Designing a minibinder against 4a-hydroxytetrahydrobiopterin dehydratase from Eucarida

Target sequence: MFPTTHVTLRSLSVASKCVVLLPRGGRLSHPGVGVYSHRTLATKRIKAVKLNEEERKSKLKPLLQEAKWSMVDGRDAIKKTFTFTDFNQAWGWMNQVALAGEKIDHHPEWFNVYNRVEVTWSTHDCSGLSLKDIKMATFCDKTHKTS

Starting binder sequence: ESEKERMEKRVRDMIEYARERGYSVKVLRGLSEDNLKLIDELDGLVMNAMIGGTMVQLFVNKETREALVVIYDLKDVLKQ

Co-folded model of the target and the binder:
Amino acid sequence: MFPTTHVTLRSLSVASKCVVLLPRGGRLSHPGVGVYSHRTLATKRIKAVKLNEEERKSKLKPLLQEAKWSMVDGRDAIKKTFTFTDFNQAWGWMNQVALAGEKIDHHPEWFNVYNRVEVTWSTHDCSGLSLKDIKMATFCDKTHKTS
Amino acid sequence: ESEKERMEKRVRDMIEYARERGYSVKVLRGLSEDNLKLIDELDGLVMNAMIGGTMVQLFVNKETREALVVIYDLKDVLKQ
Repeated sequence: MFPTTHVTLRSLSVASKCVVLLPRGGRLSHPGVGVYSHRTLATKRIKAVKLNEEERKSKLKPLLQEAKWSMVDGRDAIKKTFTFTDFNQAWGWMNQVALAGEKIDHHPEWFNVYNRVEVTWSTHDCSGLSLKDIKMATFCDKTHKTS
Repeated sequence: ESEKERMEKRVRDMIEYARERGYSVKVLRGLSEDNLKLIDELDGLVMNAMIGGTMVQLFVNKETREALVVIYDLKDVLKQ
């Protein structure tokens, strides 16, 4: 049995120090109303299918050539290191990425030391890169530019 | 390297990082009530890793020279 009373309050404290994956339902019963409607109607998620040759040319290759992602040795995975002004900026960005990944049920592999974050994307279900990885890598680049 | 091996390497990296800086290190597994109390006493989160839904985090207290390496599954946070 999970302890419930003190864990709830302490879990909120730990969650603010950890990756924020718990929408606190106390003030909001659910995420925004318009999002409810879209999520209820569109229950399909991006399929975790390995990228085909055309997708690798059109979607992966620009990430490698133009956005400074690189292939991981011995894995069908991509990685990139992001650097921030300080830990608070890095941590805030990591939480943005984690929340976005949660929306498509796709979590990063990462290693963070202070202001540096090494992010690796791969899809376990297909033992390689899928369109989920392309989406999340693009999101990482977009949010880092505006950070 | 497997996910397990990569995670074990990150745990060792965090322990070594802290020991090299003069911290005494405890490793905590899971988010039990007792572990949550210890984590709440620290505010110096300095390292994070996540592999395969498993988190490991390094928390430090610069004044007491104590460090916690905390290992837990993200699903355990979602259930609490």

All structures and all effects of sequence changes described here are computed predictions, not measurements.

1. What happens with lysine in place of Arg6 and tyrosine in place of Lys79 in the starting binder, our first baseline? Result: the variant ranks worse. Lys6, in helix 1, keeps the salt bridge to target Glu109 but loses arginine's packing against target Arg75. Tyr79 only grazes the target. The binder shifts, losing a backbone hydrogen bond to target Tyr114 and a salt bridge to target Glu118. Conserving a charge does not guarantee conserving an interface.

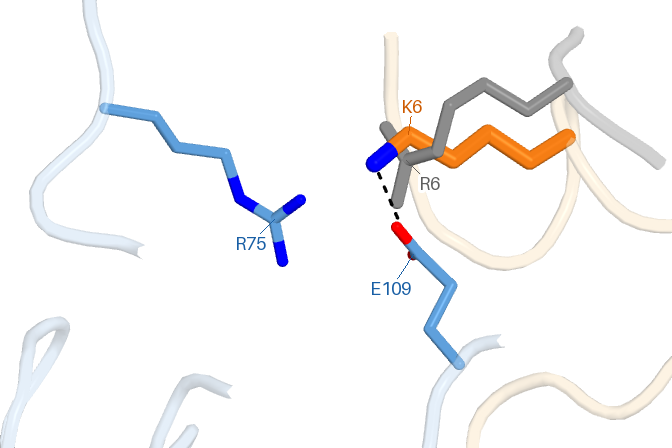
Lysine in place of Arg6 near target Arg75 and Glu109, with the old side chain gray, the new one orange and target residues blue. In every panel, a dashed line is a polar contact in that particular model; the text counts only contacts that most of the models share.

2. How does the binder fare with histidine in place of Leu45 and phenylalanine in place of Leu74? Result: it ranks about the same, so the baseline stays. His45, in strand 2, still packs against target Phe87 and Trp91 and adds a hydrogen bond to the backbone of target Lys17. Phe74, in helix 3, trades target Leu21 for Ala98, Glu102 and His107. Binder Arg10 loses its salt bridge to target Glu118, which may offset the gains.

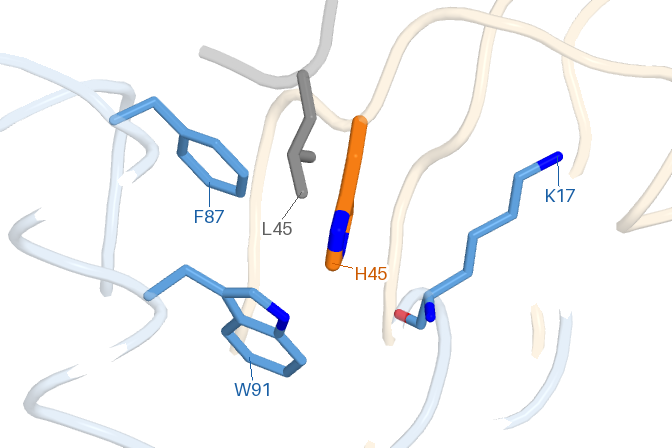
Histidine in place of Leu45, with target Lys17, Phe87 and Trp91.

3. What about aspartate in place of Val46, with isoleucine in place of Leu74? Result: the pair is expected to reduce affinity. Asp46 keeps strand 2's backbone hydrogen bond to target Tyr114 and adds packing and another hydrogen bond there. Ile74 moves from target Leu21 to His107, and binder Asn48 loses target Met94. The contacts give no clear cause, although aspartate generally suits a strand less well than valine.

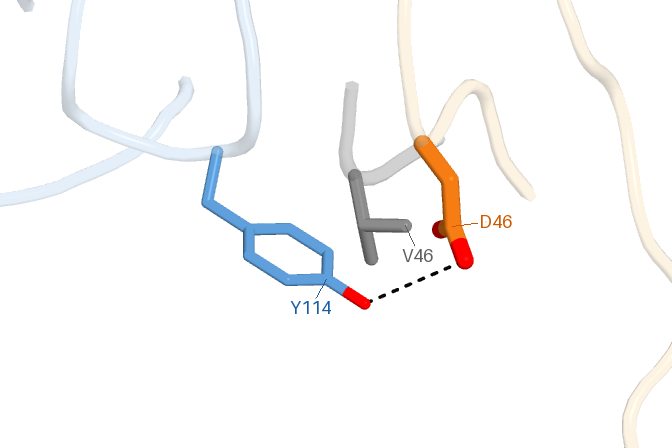
Aspartate in place of Val46, with target Tyr114.

4. Now take histidine in place of Glu33, asparagine in place of Asp40, arginine in place of Ala49 and isoleucine in place of Met50. What follows? Result: the variant ranks far worse, and no reliable complex is predicted. In the baseline, Glu33 has no steady target contact and Asp40 forms a salt bridge with target Arg10. Ala49 brushes target Trp110 and Phe111, while Met50 packs against target Pro108 and Trp110 and pairs with the latter's backbone. Disturbing this strand pairing is a plausible cause, but no single substitution can be blamed.

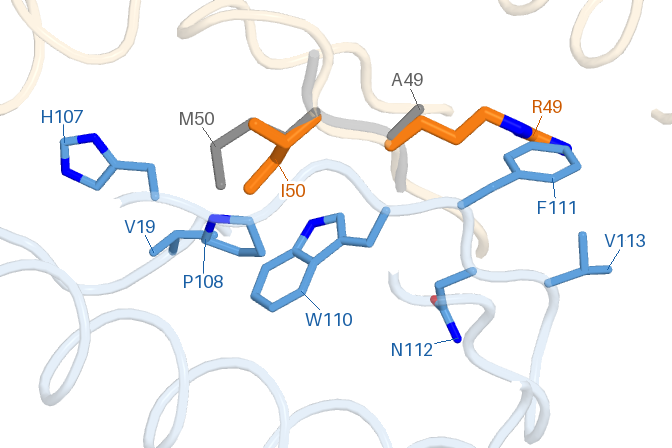
Isoleucine in place of Met50 and arginine in place of Ala49, laid onto the baseline pose near target Pro108, Trp110 and Phe111.

5. What comes of tryptophan in place of Phe59 and histidine in place of Lys79? Result: predicted affinity is essentially unchanged, and neither is kept. Trp59, in strand 3, packs against target Lys17 as phenylalanine did. His79 makes a hydrogen bond to target Glu102, where lysine had no steady partner. The shifted binder gains packing on target Trp91 and Val20 but loses some on Val14 and Cys18, apparently an even trade.

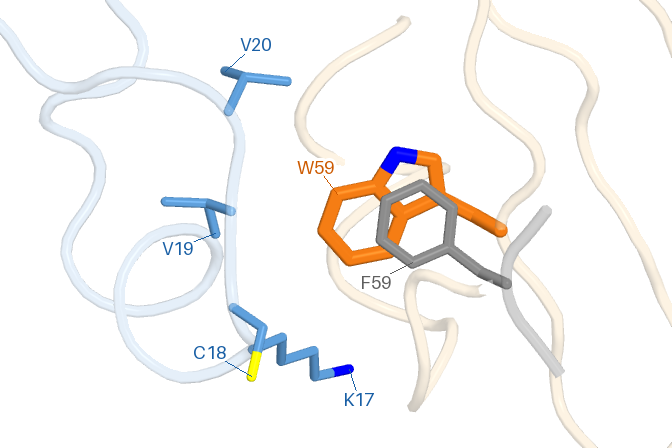
Tryptophan in place of Phe59, with target Lys17, Cys18, Val19 and Val20.

6. What is the effect of glutamate in place of Gly44, isoleucine in place of Leu45, valine in place of Ile51 and arginine in place of Lys75? Result: the set is expected to enhance affinity and becomes the baseline. Ile45 keeps target Phe87 and Trp91 and adds Lys17, while Val51 still packs against target Glu109. Binder positions 44 and 75 have no steady contact before or after. The pose shifts, taking binder Leu74 from target Leu21 to His107. Isoleucine and glutamate both suit strands better than the residues they replace, which may help, but the credit belongs to the whole set.

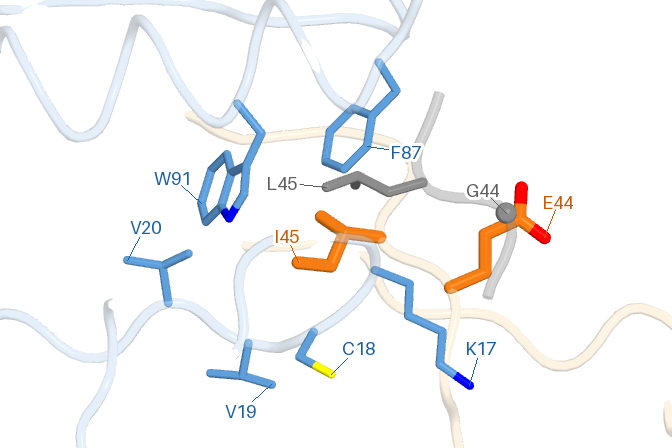
Isoleucine in place of Leu45 and glutamate in place of Gly44, with target Lys17, Phe87 and Trp91.

7. How does this baseline respond to glutamine in place of Arg6 and tryptophan in place of Phe59? Result: the change is computed to be strongly unfavorable. Neutral Gln6 cannot keep arginine's salt bridge and only skims target Glu109. Neither ring at binder position 59 has a steady contact here. As the pose shifts, binder Ile45, Val51 and Leu74 lose target Lys17, Glu109 and His107, respectively. Since Trp59 was tolerated earlier, losing the arginine is the likelier cause.

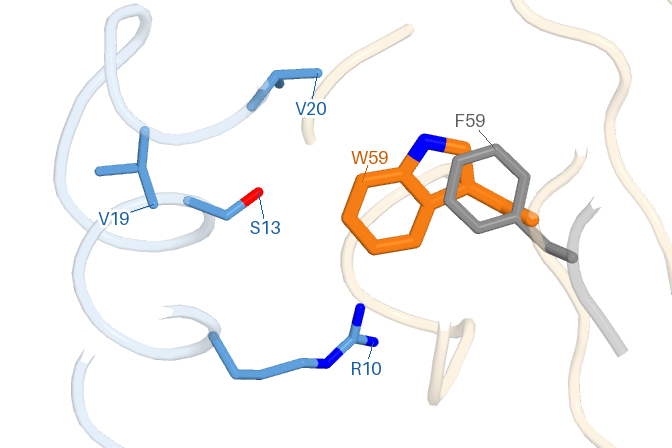
Tryptophan in place of Phe59, with target Arg10, Ser13, Val19 and Val20.

8. Suppose we put glycine in place of Asp43 and glutamate in place of Leu78. What then? Result: a weaker binder is expected. Position 43, in strand 2, has no steady target contact either way. Leu78, in helix 3, lightly touched target Glu102, and glutamate now sets one negative charge beside another. Repulsion may contribute, as may a strand loosened by glycine. The binder shifts, and its Ile45 loses target Lys17.

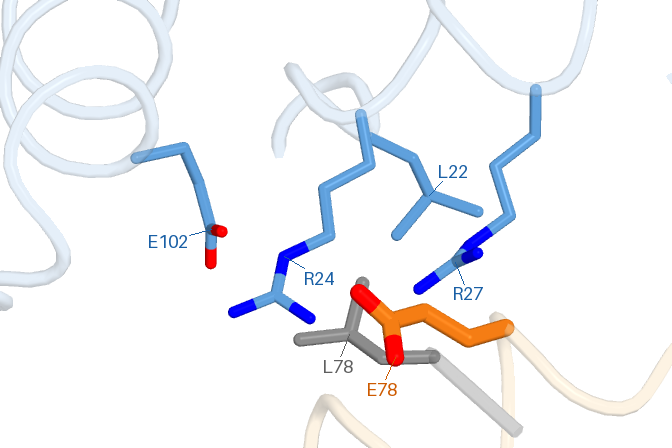
Glutamate in place of Leu78, with the old binder laid onto the new pose near target Arg24, Arg27 and Glu102.

9. What happens with lysine in place of Met14, glutamate in place of Tyr17, isoleucine in place of Val51 and alanine in place of Leu78? Result: this variant ranks worse. In helix 1, Glu17 loses tyrosine's hydrogen bond to target Tyr114, and Lys14 grazes target Val113 where methionine grazed Phe111. Ile51 no longer packs on target Glu109, and Ala78 brushes target Leu21 instead of Glu102. The shifted pose also breaks the salt bridge from binder Arg6 to target Glu109. New packing elsewhere seems unable to repay these losses.

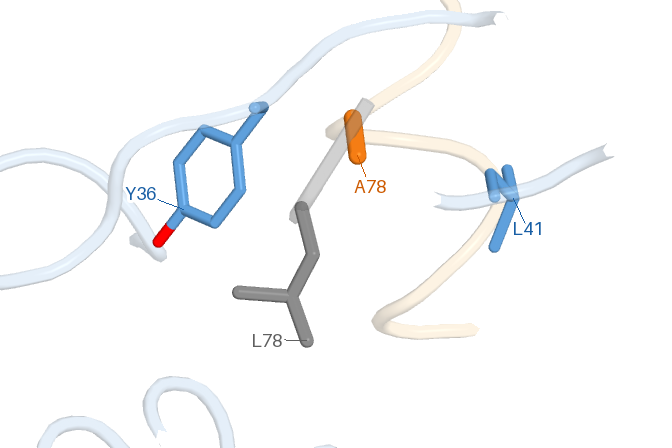
Alanine in place of Leu78, with the old binder laid onto the new pose and target Tyr36 and Leu41 drawn.

10. What of phenylalanine in place of Arg10 and tyrosine in place of Leu36? Result: the pair is computed to be unfavorable. Phe10, in helix 1, packs against target Phe111 just as arginine did. Tyr36, in helix 2, reaches target Val14, whereas leucine had no steady contact in this baseline. Binder Tyr17 loses its hydrogen bond to target Tyr114, but otherwise the contacts offer little explanation.

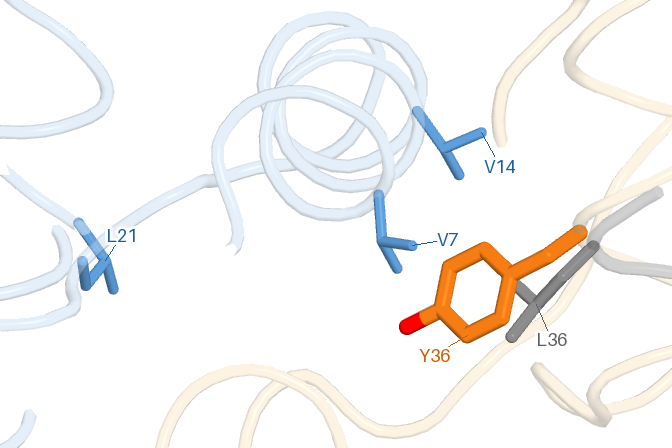
Tyrosine in place of Leu36, with target Val7, Val14 and Leu21.

11. Where do aspartate in place of Glu3 and leucine in place of Ile45 leave us? Result: affinity is expected to fall. Either acid at binder position 3, in helix 1, only skims target His124. Leu45 keeps target Phe87 and Trp91 but loses Lys17 as the pose shifts. This supports a role for isoleucine in the gain of variant 6, although the second substitution prevents a clean test.

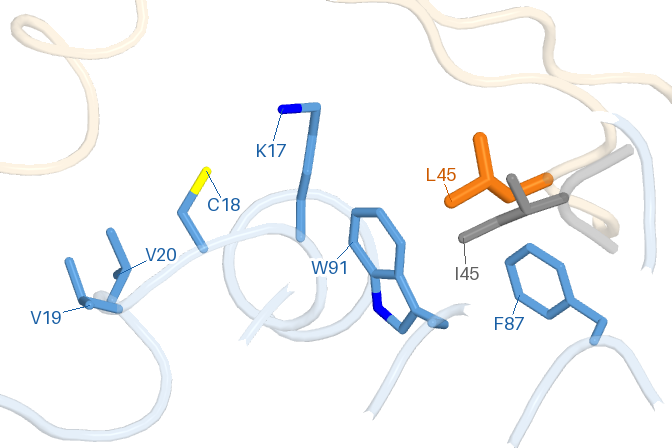
Leucine in place of Ile45, with target Lys17, Phe87 and Trp91.

12. What follows from histidine in place of Ala49 and tyrosine in place of Gln57? Result: the variant ranks far worse, with no trustworthy pose. In the baseline, Ala49 lies lightly against target Trp110 and Phe111, and Gln57, in strand 3, against target Val19 and Trp91. Both substitutions bring in a ring, so crowding is possible, but without a pose that remains a guess.

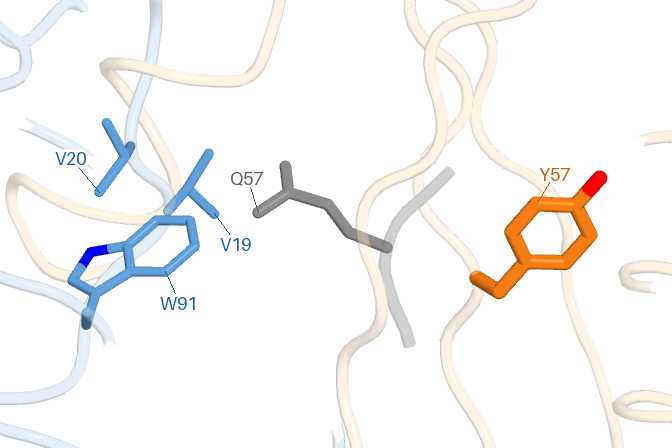
Tyrosine in place of Gln57, laid onto the baseline pose near target Val19, Val20 and Trp91.

13. Consider lysine in place of Arg6, aspartate in place of Glu44, phenylalanine in place of Met50 and tyrosine in place of Leu78. How do they fare? Result: a much weaker binder is expected, and the complex cannot be placed with confidence. Glu44 had no steady contact and Leu78 only grazed target Glu102, but Arg6 held target Glu109, and Met50 held target Pro108 and Trp110. Flexible methionine may fit there better than a rigid ring or the branched isoleucine of variant 4, though neither was tried alone.

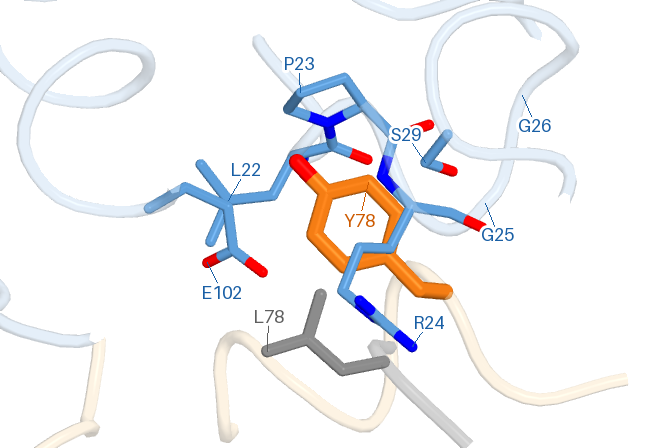
Tyrosine in place of Leu78, laid onto the baseline pose near target Leu22, Pro23, Arg24 and Glu102.

14. What do histidine in place of Asn48 and glycine in place of Ala49 do? Result: together they are computed to be highly unfavorable. His48 keeps asparagine's hydrogen bonds to target Asn112 and its packing on Trp91, and adds Phe87 and Met94. Gly49, like alanine, just brushes target Trp110 and Phe111. But the binder shifts, its Ile45 losing target Lys17 and Trp91 and its Leu74 losing His107. The larger histidine may displace its neighbors, or glycine may weaken the strand.

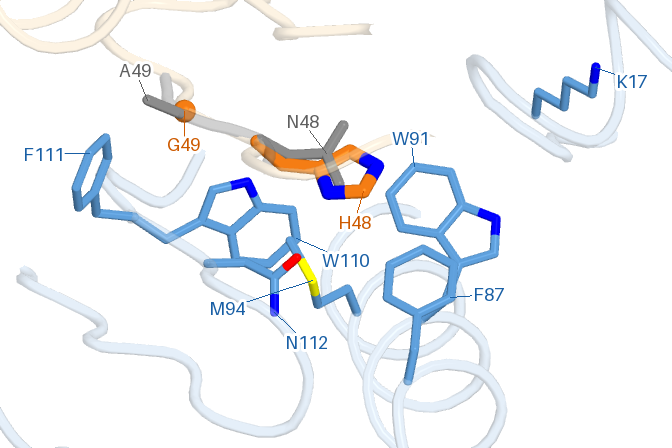
Histidine in place of Asn48 and glycine in place of Ala49, with target Trp91, Trp110, Phe111 and Asn112.

15. And methionine in place of Leu42, with alanine in place of Val77? Result: the variant ranks better and becomes the baseline. Met42, in the loop before strand 2, makes a backbone hydrogen bond to target Lys17, where leucine had no steady contact in the previous baseline. Ala77, in helix 3, grazes target Val19 and Leu21, whereas valine grazed Leu22. The pose shifts, costing binder Tyr17 its bond to target Tyr114 and binder Ile45 its packing on Trp91. A better-seated loop or alanine's preference for helices could account for the gain.

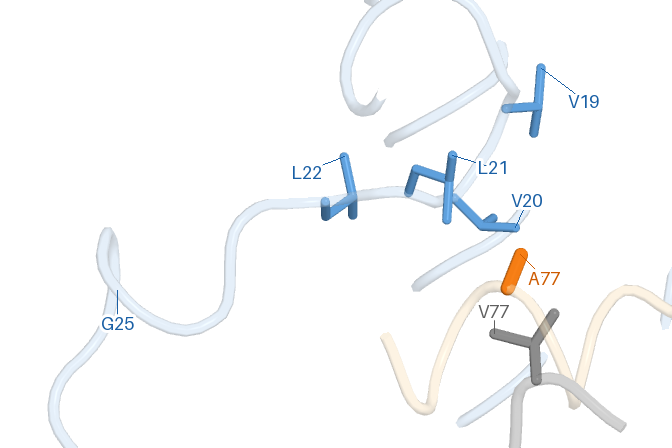
Alanine in place of Val77, with target Val19, Leu21 and Leu22.

16. What happens with arginine in place of Tyr17, histidine in place of Ala49, methionine in place of Leu74 and glutamate in place of Leu78? Result: affinity is expected to drop sharply. Binder position 17 has no steady contact either way. His49 gains a hydrogen bond to the backbone of target Trp110, and Met74 adds target Val19 and Ala98 to His107. Glu78, however, loses leucine's packing on target Glu102, and the pose shifts. The contacts hardly explain so large a fall, but both His49 and Glu78 also appeared in earlier variants that ranked worse.

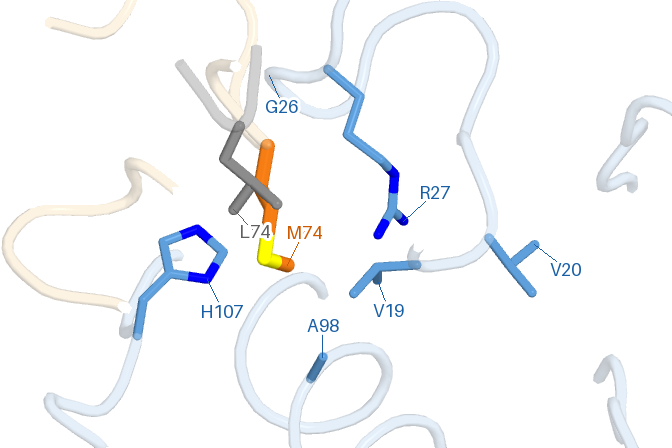
Methionine in place of Leu74, with target Val19, Ala98 and His107.

17. How does the binder respond to lysine in place of Leu31 and glutamine in place of Leu78? Result: it ranks far worse, and the baseline stays. Lys31, in a loop, exchanges packing on target Leu21 for a hydrogen bond to the backbone of target Cys18. Gln78 loses contact with target Glu102, and in the shifted pose binder Leu74 leaves target His107. Glutamine is uncharged, so repulsion cannot be the whole story at position 78, and the loss of leucine's nonpolar bulk may matter too.

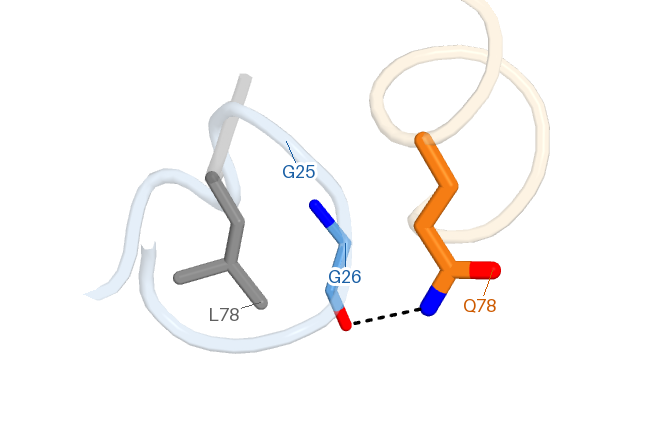
Glutamine in place of Leu78, with the old binder laid onto the new pose near target Gly25 and Gly26.

The best design is variant 15, which ranks far better than the start and has a confidently predicted interface. It carries Met42, Glu44, Ile45, Val51, Arg75 and Ala77.

Final binder sequence: ESEKERMEKRVRDMIEYARERGYSVKVLRGLSEDNLKLIDEMDEIVMNAMVGGTMVQLFVNKETREALVVIYDLRDALKQ

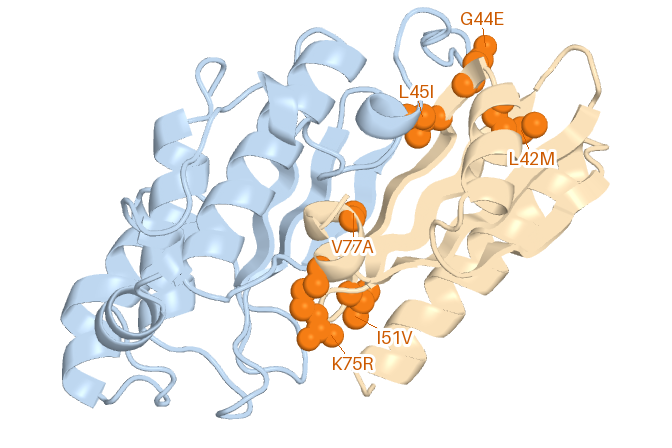
The final complex, with the target pale blue, the binder pale orange and side chains that differ from the start as orange spheres.

What does this target want from a binder? The predictions favor a strand paired with the target's own, with backbone hydrogen bonds from binder Asn48 to target Asn112 and from binder Met50 to target Trp110. Along it they favor branched, nonpolar Ile45 against target Lys17 and Phe87, Met47 against target Phe111 and Val113, compact, polar Asn48 beside target Trp91, small Ala49, flexible Met50 against target Pro108, and Val51 against target Glu109.

Around that strand, they favor arginine at binder position 6 for a salt bridge to target Glu109, and binder Arg10 lying on target Phe111. Binder Asp40, Met42 and Gln57 make hydrogen bonds involving the backbone with target Lys17, while leucines at binder positions 31, 74 and 78 pack against target Leu21, His107 and Glu102, respectively.

The predictions argue against replacing binder Arg6, Ala49, Met50 or Leu78, and against setting an acid beside target Glu102. Every substitution came with others, so these are patterns rather than isolated effects. Extra contacts at one position often accompanied a worse rank, so each is best judged by what happens to the rest of the interface.